# Editing a minibinder against a Microbacterium helix-turn-helix protein

The target was a helix-turn-helix domain containing protein from Microbacterium, possibly just one domain of it. Its site lay mainly on two helices near the C-terminus of this sequence and on the short loop between them.

Target sequence: MDVKQVALPRATIQALIDGYHAGESTYRLAERFGILRNTVRDALRRHGVAVSGAKVQLLSEDDKAEIRERRQLGETIAALAYDFAVSPITIRRALR

Starting minibinder, 89 residues: SFEKFIGLIEQIITIYQMIAEGFKLVSEGKKEEAAKLYNEIDSRIKKLGEDVDKFLDENEPSEEALDILDINVNLQHRLKQMLRDAILQ

Modelled complex:
Amino acid sequence: MDVKQVALPRATIQALIDGYHAGESTYRLAERFGILRNTVRDALRRHGVAVSGAKVQLLSEDDKAEIRERRQLGETIAALAYDFAVSPITIRRALR
Amino acid sequence: SFEKFIGLIEQIITIYQMIAEGFKLVSEGKKEEAAKLYNEIDSRIKKLGEDVDKFLDENEPSEEALDILDINVNLQHRLKQMLRDAILQ
Repeated sequence: MDVKQVALPRATIQALIDGYHAGESTYRLAERFGILRNTVRDALRRHGVAVSGAKVQLLSEDDKAEIRERRQLGETIAALAYDFAVSPITIRRALR
Repeated sequence: SFEKFIGLIEQIITIYQMIAEGFKLVSEGKKEEAAKLYNEIDSRIKKLGEDVDKFLDENEPSEEALDILDINVNLQHRLKQMLRDAILQ
């Protein structure tokens, strides 16, 4: 993990918007781009994207659809759990 | 088995202790040290997930045991993210 703070490039802002509209959580976006989750939310809100403040759901419906697809392609439950930052039990329950 | 479940709990305890140390390092302004510890924490959470998944394949744990593992692994992912945010701030 690199410790750094930088202003977001326009290309990164667009990638955050596109990823969020495609169903990526702000957690996954923050991890992918190596920035604070609050930075992701602020950038999205600054560009007119409605971002929920609630964090009670661990997996969105789009997350579950991606999990099912990647499972069909042969990814392990453990790998999916790590990538989605949840337990293997949460992944298994999503696959039911 | 019960011994394998105890092993998972021991991993969970170790990871919580490391997360607490990470926050302590941040509070002391030692962000580079905290970032190094974060990488070890992340590696151990990944390993724990693998070991939990294997445990589920090899055993039929009670619903209570499932809930305990589920809650703790999910919480550790969230605490890891919180530590990461604290380091980057």

Nothing was measured at the bench; all structures and effects on binding were computed.

The binder used its second and third helices. Helix 2 ran past the target's Tyr82, Ala78, Pro88 and Arg92, while helix 3 covered the target loop from Ala85 to Ser87 and continued along Ile89, Thr90 and Arg93. Each design was made from the running best, initially the starting sequence.

## Design 1: E50K

Glu50, on binder helix 2, only grazed the target's Ala78. Reversing its charge was predicted to be harmless, and the starting design remained the running best. Lysine made the same glancing contact, which suggested that charge mattered little here.

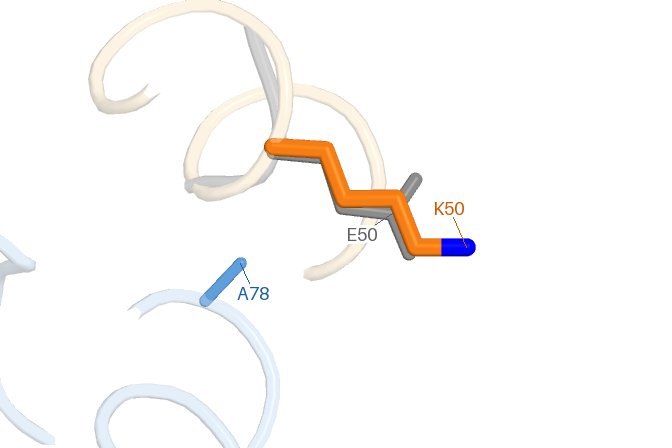
E50K beside target Ala78, with the old side chain in gray, the new one in orange and the target in blue. Only one of the repeated predictions is pictured each time, with dashes for its possible hydrogen bonds; the text goes by what most predictions agree on, which may be fewer bonds.

## Design 2: D53S/H77I/R84Y

Binder Asp53 lay against the target's Ile77, Ala78 and Pro88, and held Arg92 through a salt bridge and a backbone hydrogen bond. Binder His77 rested on target Tyr82, Ala85 and Val86, while Arg84 had no lasting partner. The combination was predicted to bind far worse and was dropped.

Ser53 kept only Pro88 and the backbone bond, and the binder's Ile77 and Asp42 lacked the earlier packing with target Tyr82. Tyr84 reached target Ala30, Glu31 and Ile35. Thinner packing at the main site may have been responsible, but no single edit could be blamed.

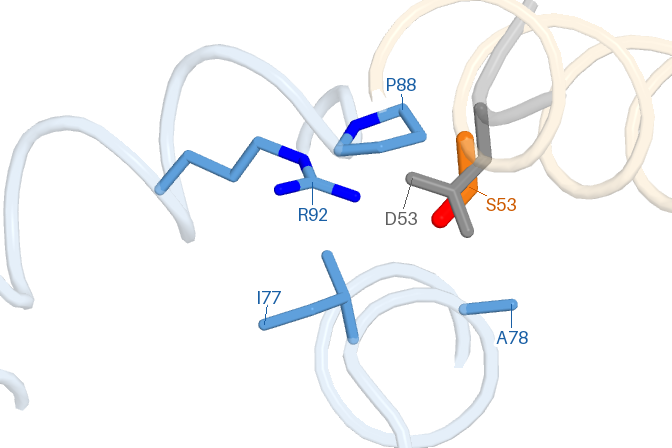
D53S with target Ile77, Ala78, Pro88 and Arg92.

## Design 3: D70V

On binder helix 3, Asp70 hydrogen-bonded to the target's Ser87 and Thr90, touched Ile89 and formed a salt bridge with Arg93. Valine was predicted to destabilize the complex severely and was not kept. The variant could not be placed reliably on the target. A carboxylate suits a cluster of hydroxyls beside an arginine, and valine probably left those groups without a partner.

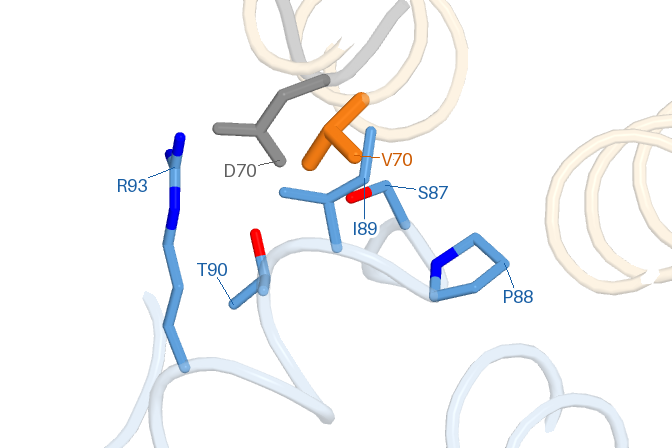
D70V laid onto the earlier pose, among target Ser87, Ile89, Thr90 and Arg93.

## Design 4: D67E

Binder Asp67, a turn back along the helix, also paired with target Arg93. Lengthening it had a neutral predicted effect, so the running best stood. Glutamate preserved the salt bridge, presumably because the flexible side chains could absorb an extra methylene.

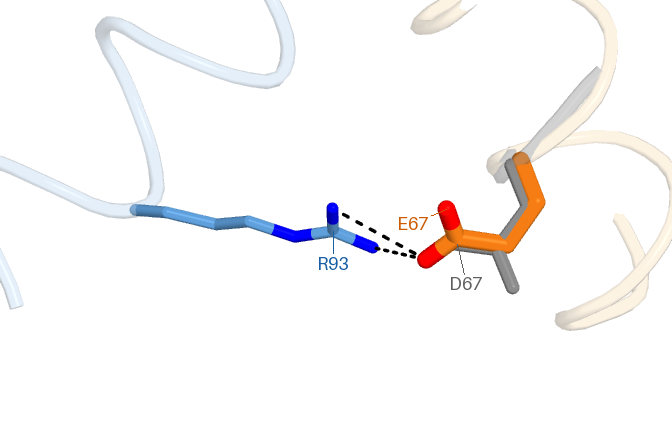
D67E and target Arg93, with the old binder laid onto the new pose.

## Design 5: R84Y

Binder Arg84, late in helix 3, had no persistent contact with the target. Tyrosine alone was predicted to bind about as well and was not retained. It found no stable partner either, so the contacts seen in design 2 did not recur. That design's loss more likely involved D53S, H77I or the combination.

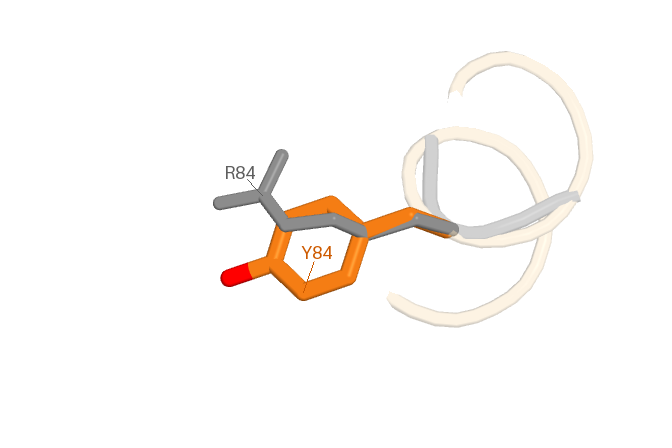
R84Y with the old binder laid onto the new pose and no target residue near enough to draw.

## Design 6: D53A

This edit removed the carboxylate of binder Asp53, which paired with target Arg92 while lying against Ile77, Ala78 and Pro88. It was predicted to improve binding, and the design became the running best.

Ala53 sat on target Ala78 and Pro88 with no bonds to Arg92. Binder Leu56 gained contact with Pro88, while Leu66 slipped away from target Ile89. Holding a charge against this nonpolar patch probably cost more in lost hydration than the salt bridge returned, especially as binder Asp57 already served Arg92.

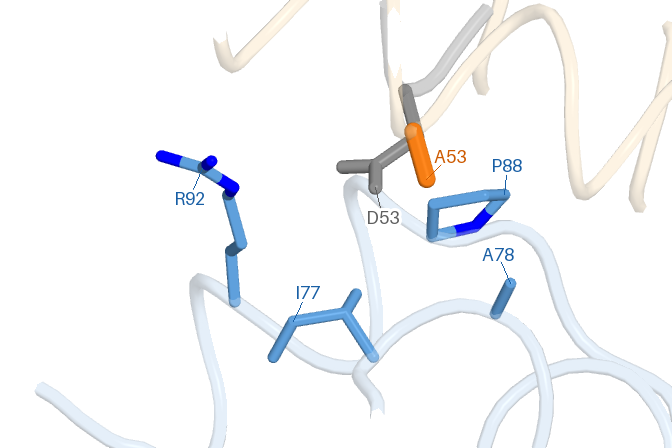
D53A with target Ile77, Ala78, Pro88 and Arg92.

## Design 7: D67E

With Ala53 in place, binder Asp67, still paired with target Arg93, was again lengthened. Predicted binding hardly changed, and aspartate stayed. The salt bridge survived, binder Leu66 regained target Ile89, and binder Asp70 lost a hydrogen bond to the backbone of Thr90. The two acids appeared interchangeable here.

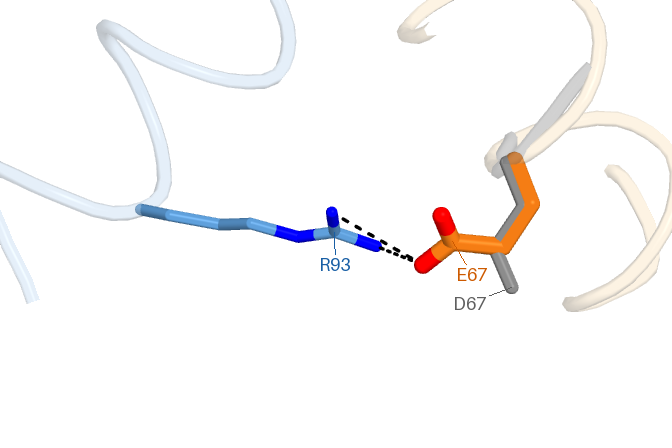
D67E beside target Arg93, with the old binder overlaid on the new pose.

## Design 8: N74Q

Binder Asn74 hydrogen-bonded to target Thr90 and to the backbone of Ser87. The predicted effect of the longer amide was strongly negative, and it was discarded.

Gln74 kept the Thr90 bond and touched target Leu58, but let go of Ser87. Binder Asp70 also lost its bond to the Thr90 backbone, although design 7 had tolerated that. Asparagine probably had just the reach to link the target's loop and the following helix.

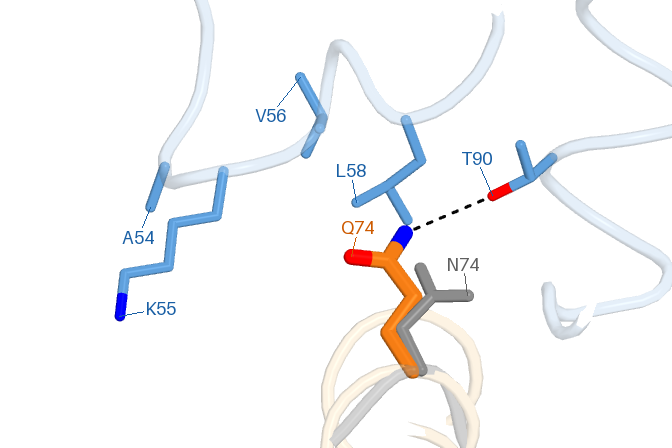
N74Q near target Val56, Leu58 and Thr90, with the old binder laid onto the new pose.

## Design 9: G49L

Gly49, on binder helix 2, made only marginal contact with target Ala78 and Pro88. Leucine was predicted to stabilize the complex and joined Ala53 in the running best.

The new side chain settled among target Ala81, Tyr82 and Pro88. Binder Ala53 shifted from target Ala78 to Ile77, binder His77 gained a hydrogen bond to the Val86 backbone, and Asp70 lost its bond to the Thr90 backbone. Leucine most likely filled a nonpolar space that glycine left empty, and it may also have steadied the helix.

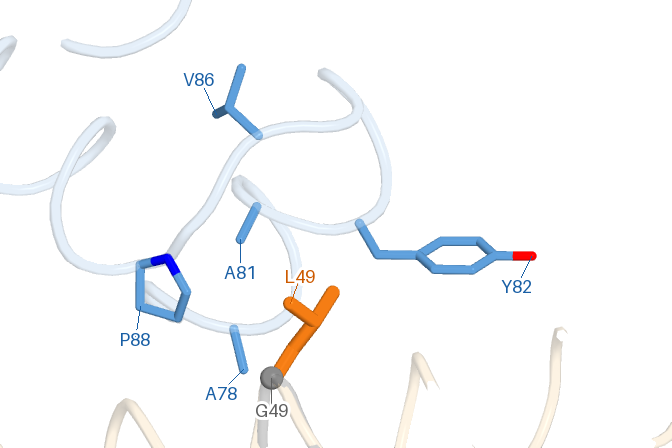
G49L among target Ala78, Ala81, Tyr82, Val86 and Pro88.

## Design 10: D42S/E50R/A53L

Along binder helix 2, Asp42 leaned on target Tyr82 and hydrogen-bonded to it, Glu50 now rested on Ala78, and Ala53 met Ile77 and Pro88. Together the edits were predicted to impair binding greatly, and none was carried forward.

Ser42 and Arg50 scarcely reached their former partners. Leu53 contacted target Ile77, Ala78 and Pro88, but binder Leu56 lost Pro88. The missing Tyr82 bond and crowding by Leu53 were both plausible causes, which this design could not separate.

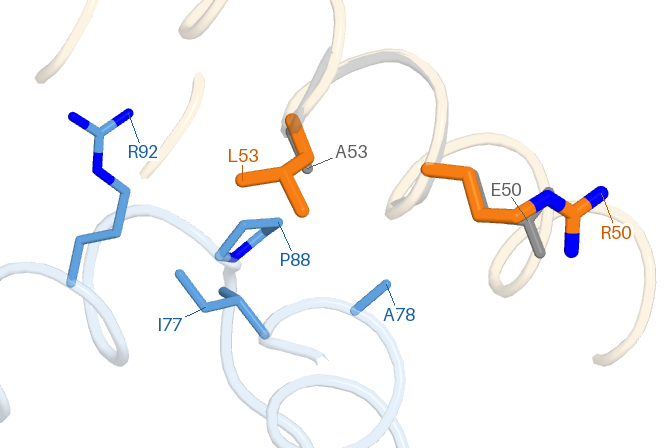
A53L and E50R with target Ile77, Ala78, Pro88 and Arg92, the old binder laid onto the new pose.

## Design 11: E63K

Binder Glu63 had paired with target Arg93 at the start, but had no regular partner in the running best. Lysine was predicted to be neither helpful nor harmful and was not adopted. It also stayed clear of the target, so the original salt bridge looked peripheral.

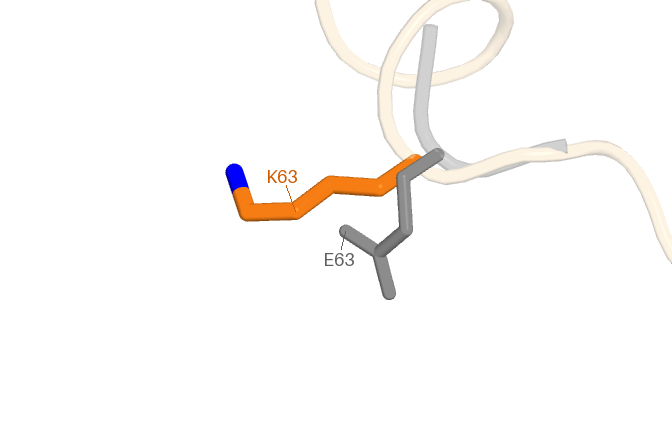
E63K, with no target residue close enough to draw.

## Design 12: V52S/D70Y/N74E

Binder Val52 lay on target Pro88. Asp70 and Asn74 both bonded to target Ser87 and Thr90, with Asp70 also engaging Ile89 and Arg93. Replacing all three was predicted to be very harmful, and the running best was unchanged.

No trustworthy bound arrangement emerged. As in design 3, that accompanied the loss of Asp70, and a bulky ring would plausibly disrupt its polar network, though the other edits may have contributed.

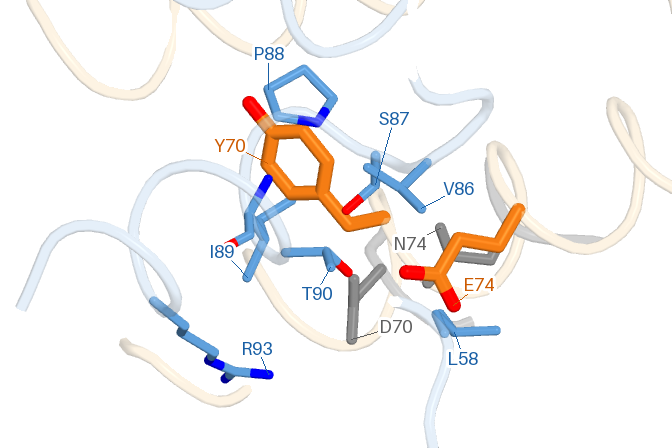
D70Y and N74E laid onto the earlier pose, near target Leu58, Ser87, Thr90 and Arg93.

## Design 13: E3G/L66I/D67H

Glu3, on binder helix 1, had no sustained contact with the target. Binder Leu66 merely brushed target Ile89 and Arg93, and Asp67 formed a salt bridge with Arg93. This design was predicted to bind better, and all three edits entered the running best.

Ile66 fitted against target Ile89, whereas neither Gly3 nor His67 held on to the target. Closer hydrophobic packing was the most visible explanation, but no edit was tested alone. The Asp67 salt bridge was dispensable in this setting, perhaps because Asp70 still engaged Arg93.

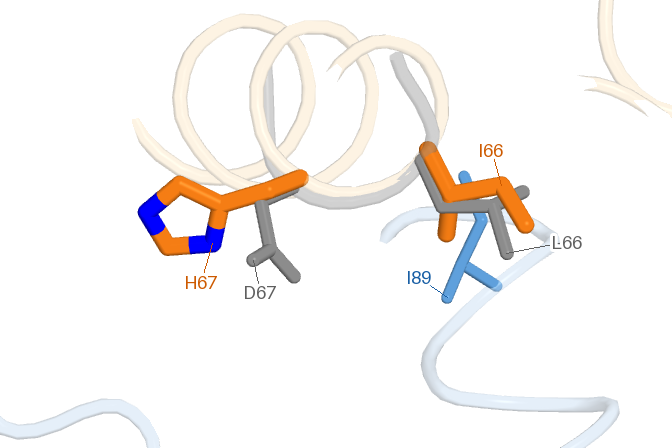
L66I and D67H with target Ile89, the old binder laid onto the new pose.

## Design 14: D70G/Q81M/R84G

Binder Asp70 still engaged target Ser87, Ile89, Thr90 and Arg93. Farther along the helix, Gln81 skimmed target Tyr27 and Arg37, and Arg84 just reached Leu36. The edits had a large negative predicted effect and were set aside.

Gly70 made none of the aspartate's polar bonds. Binder Asn74 also lost its hydrogen bond to Thr90, as did binder Arg78 to the backbone of target Ala85. Met81 lay more firmly on Tyr27 and Arg37, but did not rescue the design. Given design 3, removing Asp70 was the likeliest cause, although the glycines could also have loosened the helix.

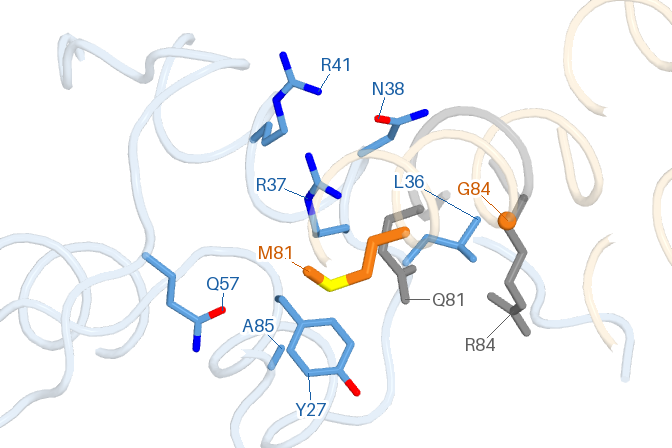
Q81M and R84G near target residues including Tyr27, Leu36 and Arg37.

## Design 15: D42Y

Binder Asp42 sat against target Tyr82 and shared a hydrogen bond with it. With tyrosine there, the design was predicted to bind much worse, so aspartate stayed. Tyr42 made both kinds of contact too, and only binder Glu50's contact with target Ala78 disappeared. The contacts did not explain so large a loss.

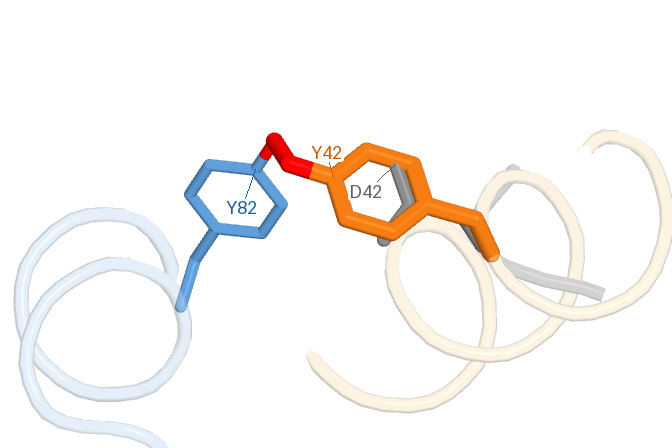
D42Y beside target Tyr82.

## Design 16: M82Q

Met82, on binder helix 3, had no consistent partner on the target. Glutamine was predicted to leave binding about the same and was not taken up. It made no lasting contact either, as expected for a position outside the interface.

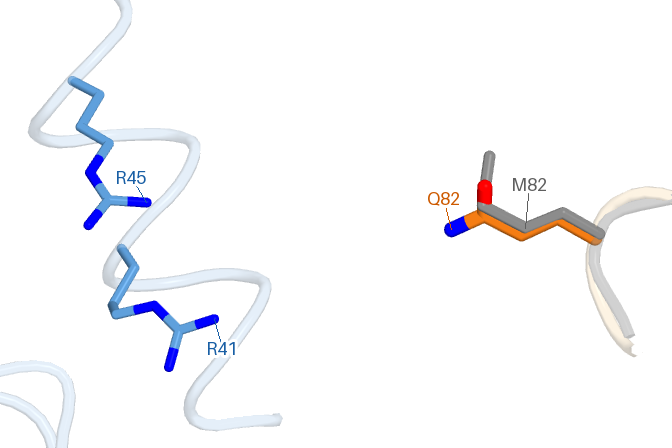
M82Q with target Arg41 and Arg45.

## Design 17: N74D

Binder Asn74 touched target Leu58 and bonded to Thr90 and the Ser87 backbone. An acid of nearly the same shape was predicted to destabilize the complex markedly, and asparagine was retained.

Asp74 kept the Ser87 bond and added a backbone hydrogen bond with target Gln57, but lost Leu58 and Thr90. Binder Asp70 also released Thr90, and binder Arg78 the Ala85 backbone. Aspartate lacks the amide's hydrogen-bond donor and may have repelled Asp70. Taken with design 8, this suggested that both length and chemistry mattered.

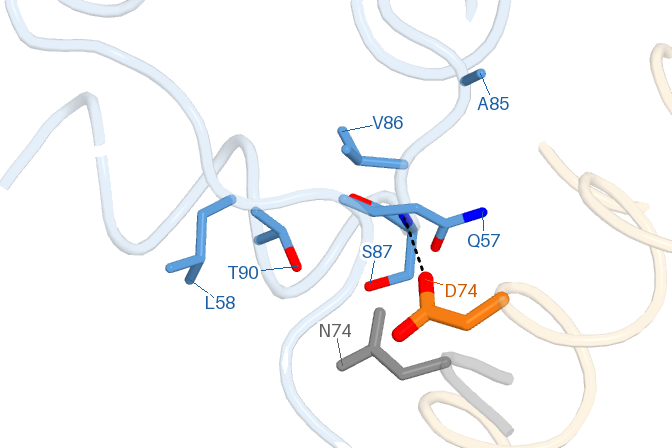
N74D among target Gln57, Leu58, Ala85, Ser87 and Thr90.

## Design 18: R84K

Binder Arg84 made only fleeting contact with target Leu36. The predicted effect of lysine was negligible, and the running best held. Like tyrosine in design 5, lysine found no regular partner, consistent with a tolerant position at the rim.

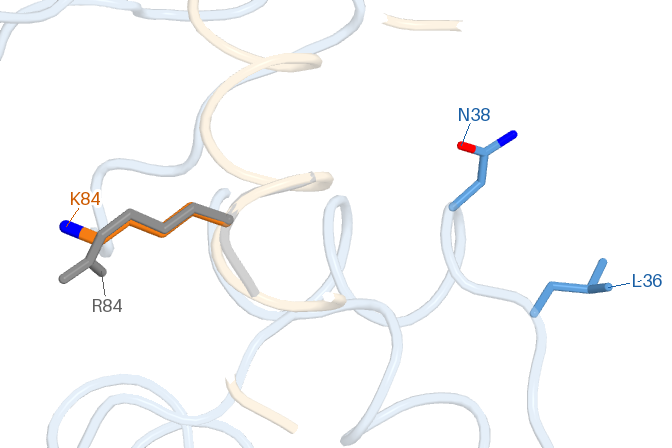
R84K near target Leu36 and Asn38.

## The overall best and what the predictions favored

Design 13 was the overall best. It carried E3G/G49L/D53A/L66I/D67H and was predicted to bind far better than the start, with a confidently modelled interface.

Final sequence: SFGKFIGLIEQIITIYQMIAEGFKLVSEGKKEEAAKLYNEIDSRIKKLLEDVAKFLDENEPSEEAIHILDINVNLQHRLKQMLRDAILQ

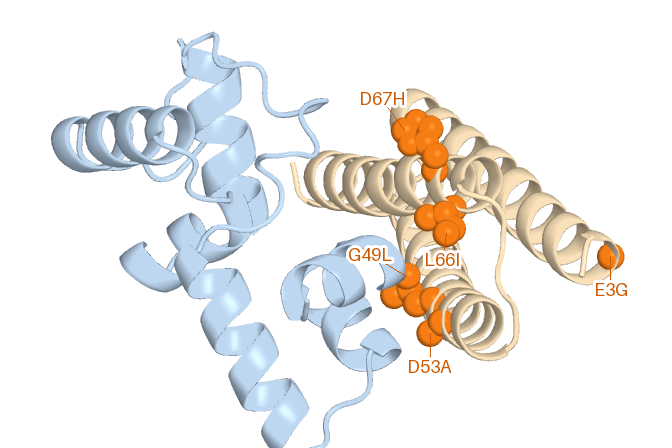
The whole final complex, with the target in pale blue, the binder in pale orange and side chains that differ from the start as orange spheres.

The predictions favored a precise polar center on binder helix 3, with aspartate at 70 for target Ser87, Thr90 and Arg93, and asparagine at 74 linking the Ser87 backbone and Thr90. Every design that altered either was predicted to bind far worse. Beside them, binder His77 and Arg78 bonded to the target loop's backbone.

Around the target's Pro88 and Ile89, the predictions favored nonpolar binder side chains of fitting size: leucine at 49, a small alanine at 53, the original Val52 and Leu56, and possibly isoleucine at 66. Binder Asp42 and Asp57 flanked that patch, meeting target Tyr82 and Arg92 respectively.

Tyrosine at binder position 42 was best avoided, and serine or leucine at 53 remained suspect, having appeared only in combinations predicted to be harmful. Single edits at 50, 63, 67, 82 and 84 made little predicted difference. Outlying salt bridges could be given up, provided the nonpolar patch was covered and the polar center stayed intact.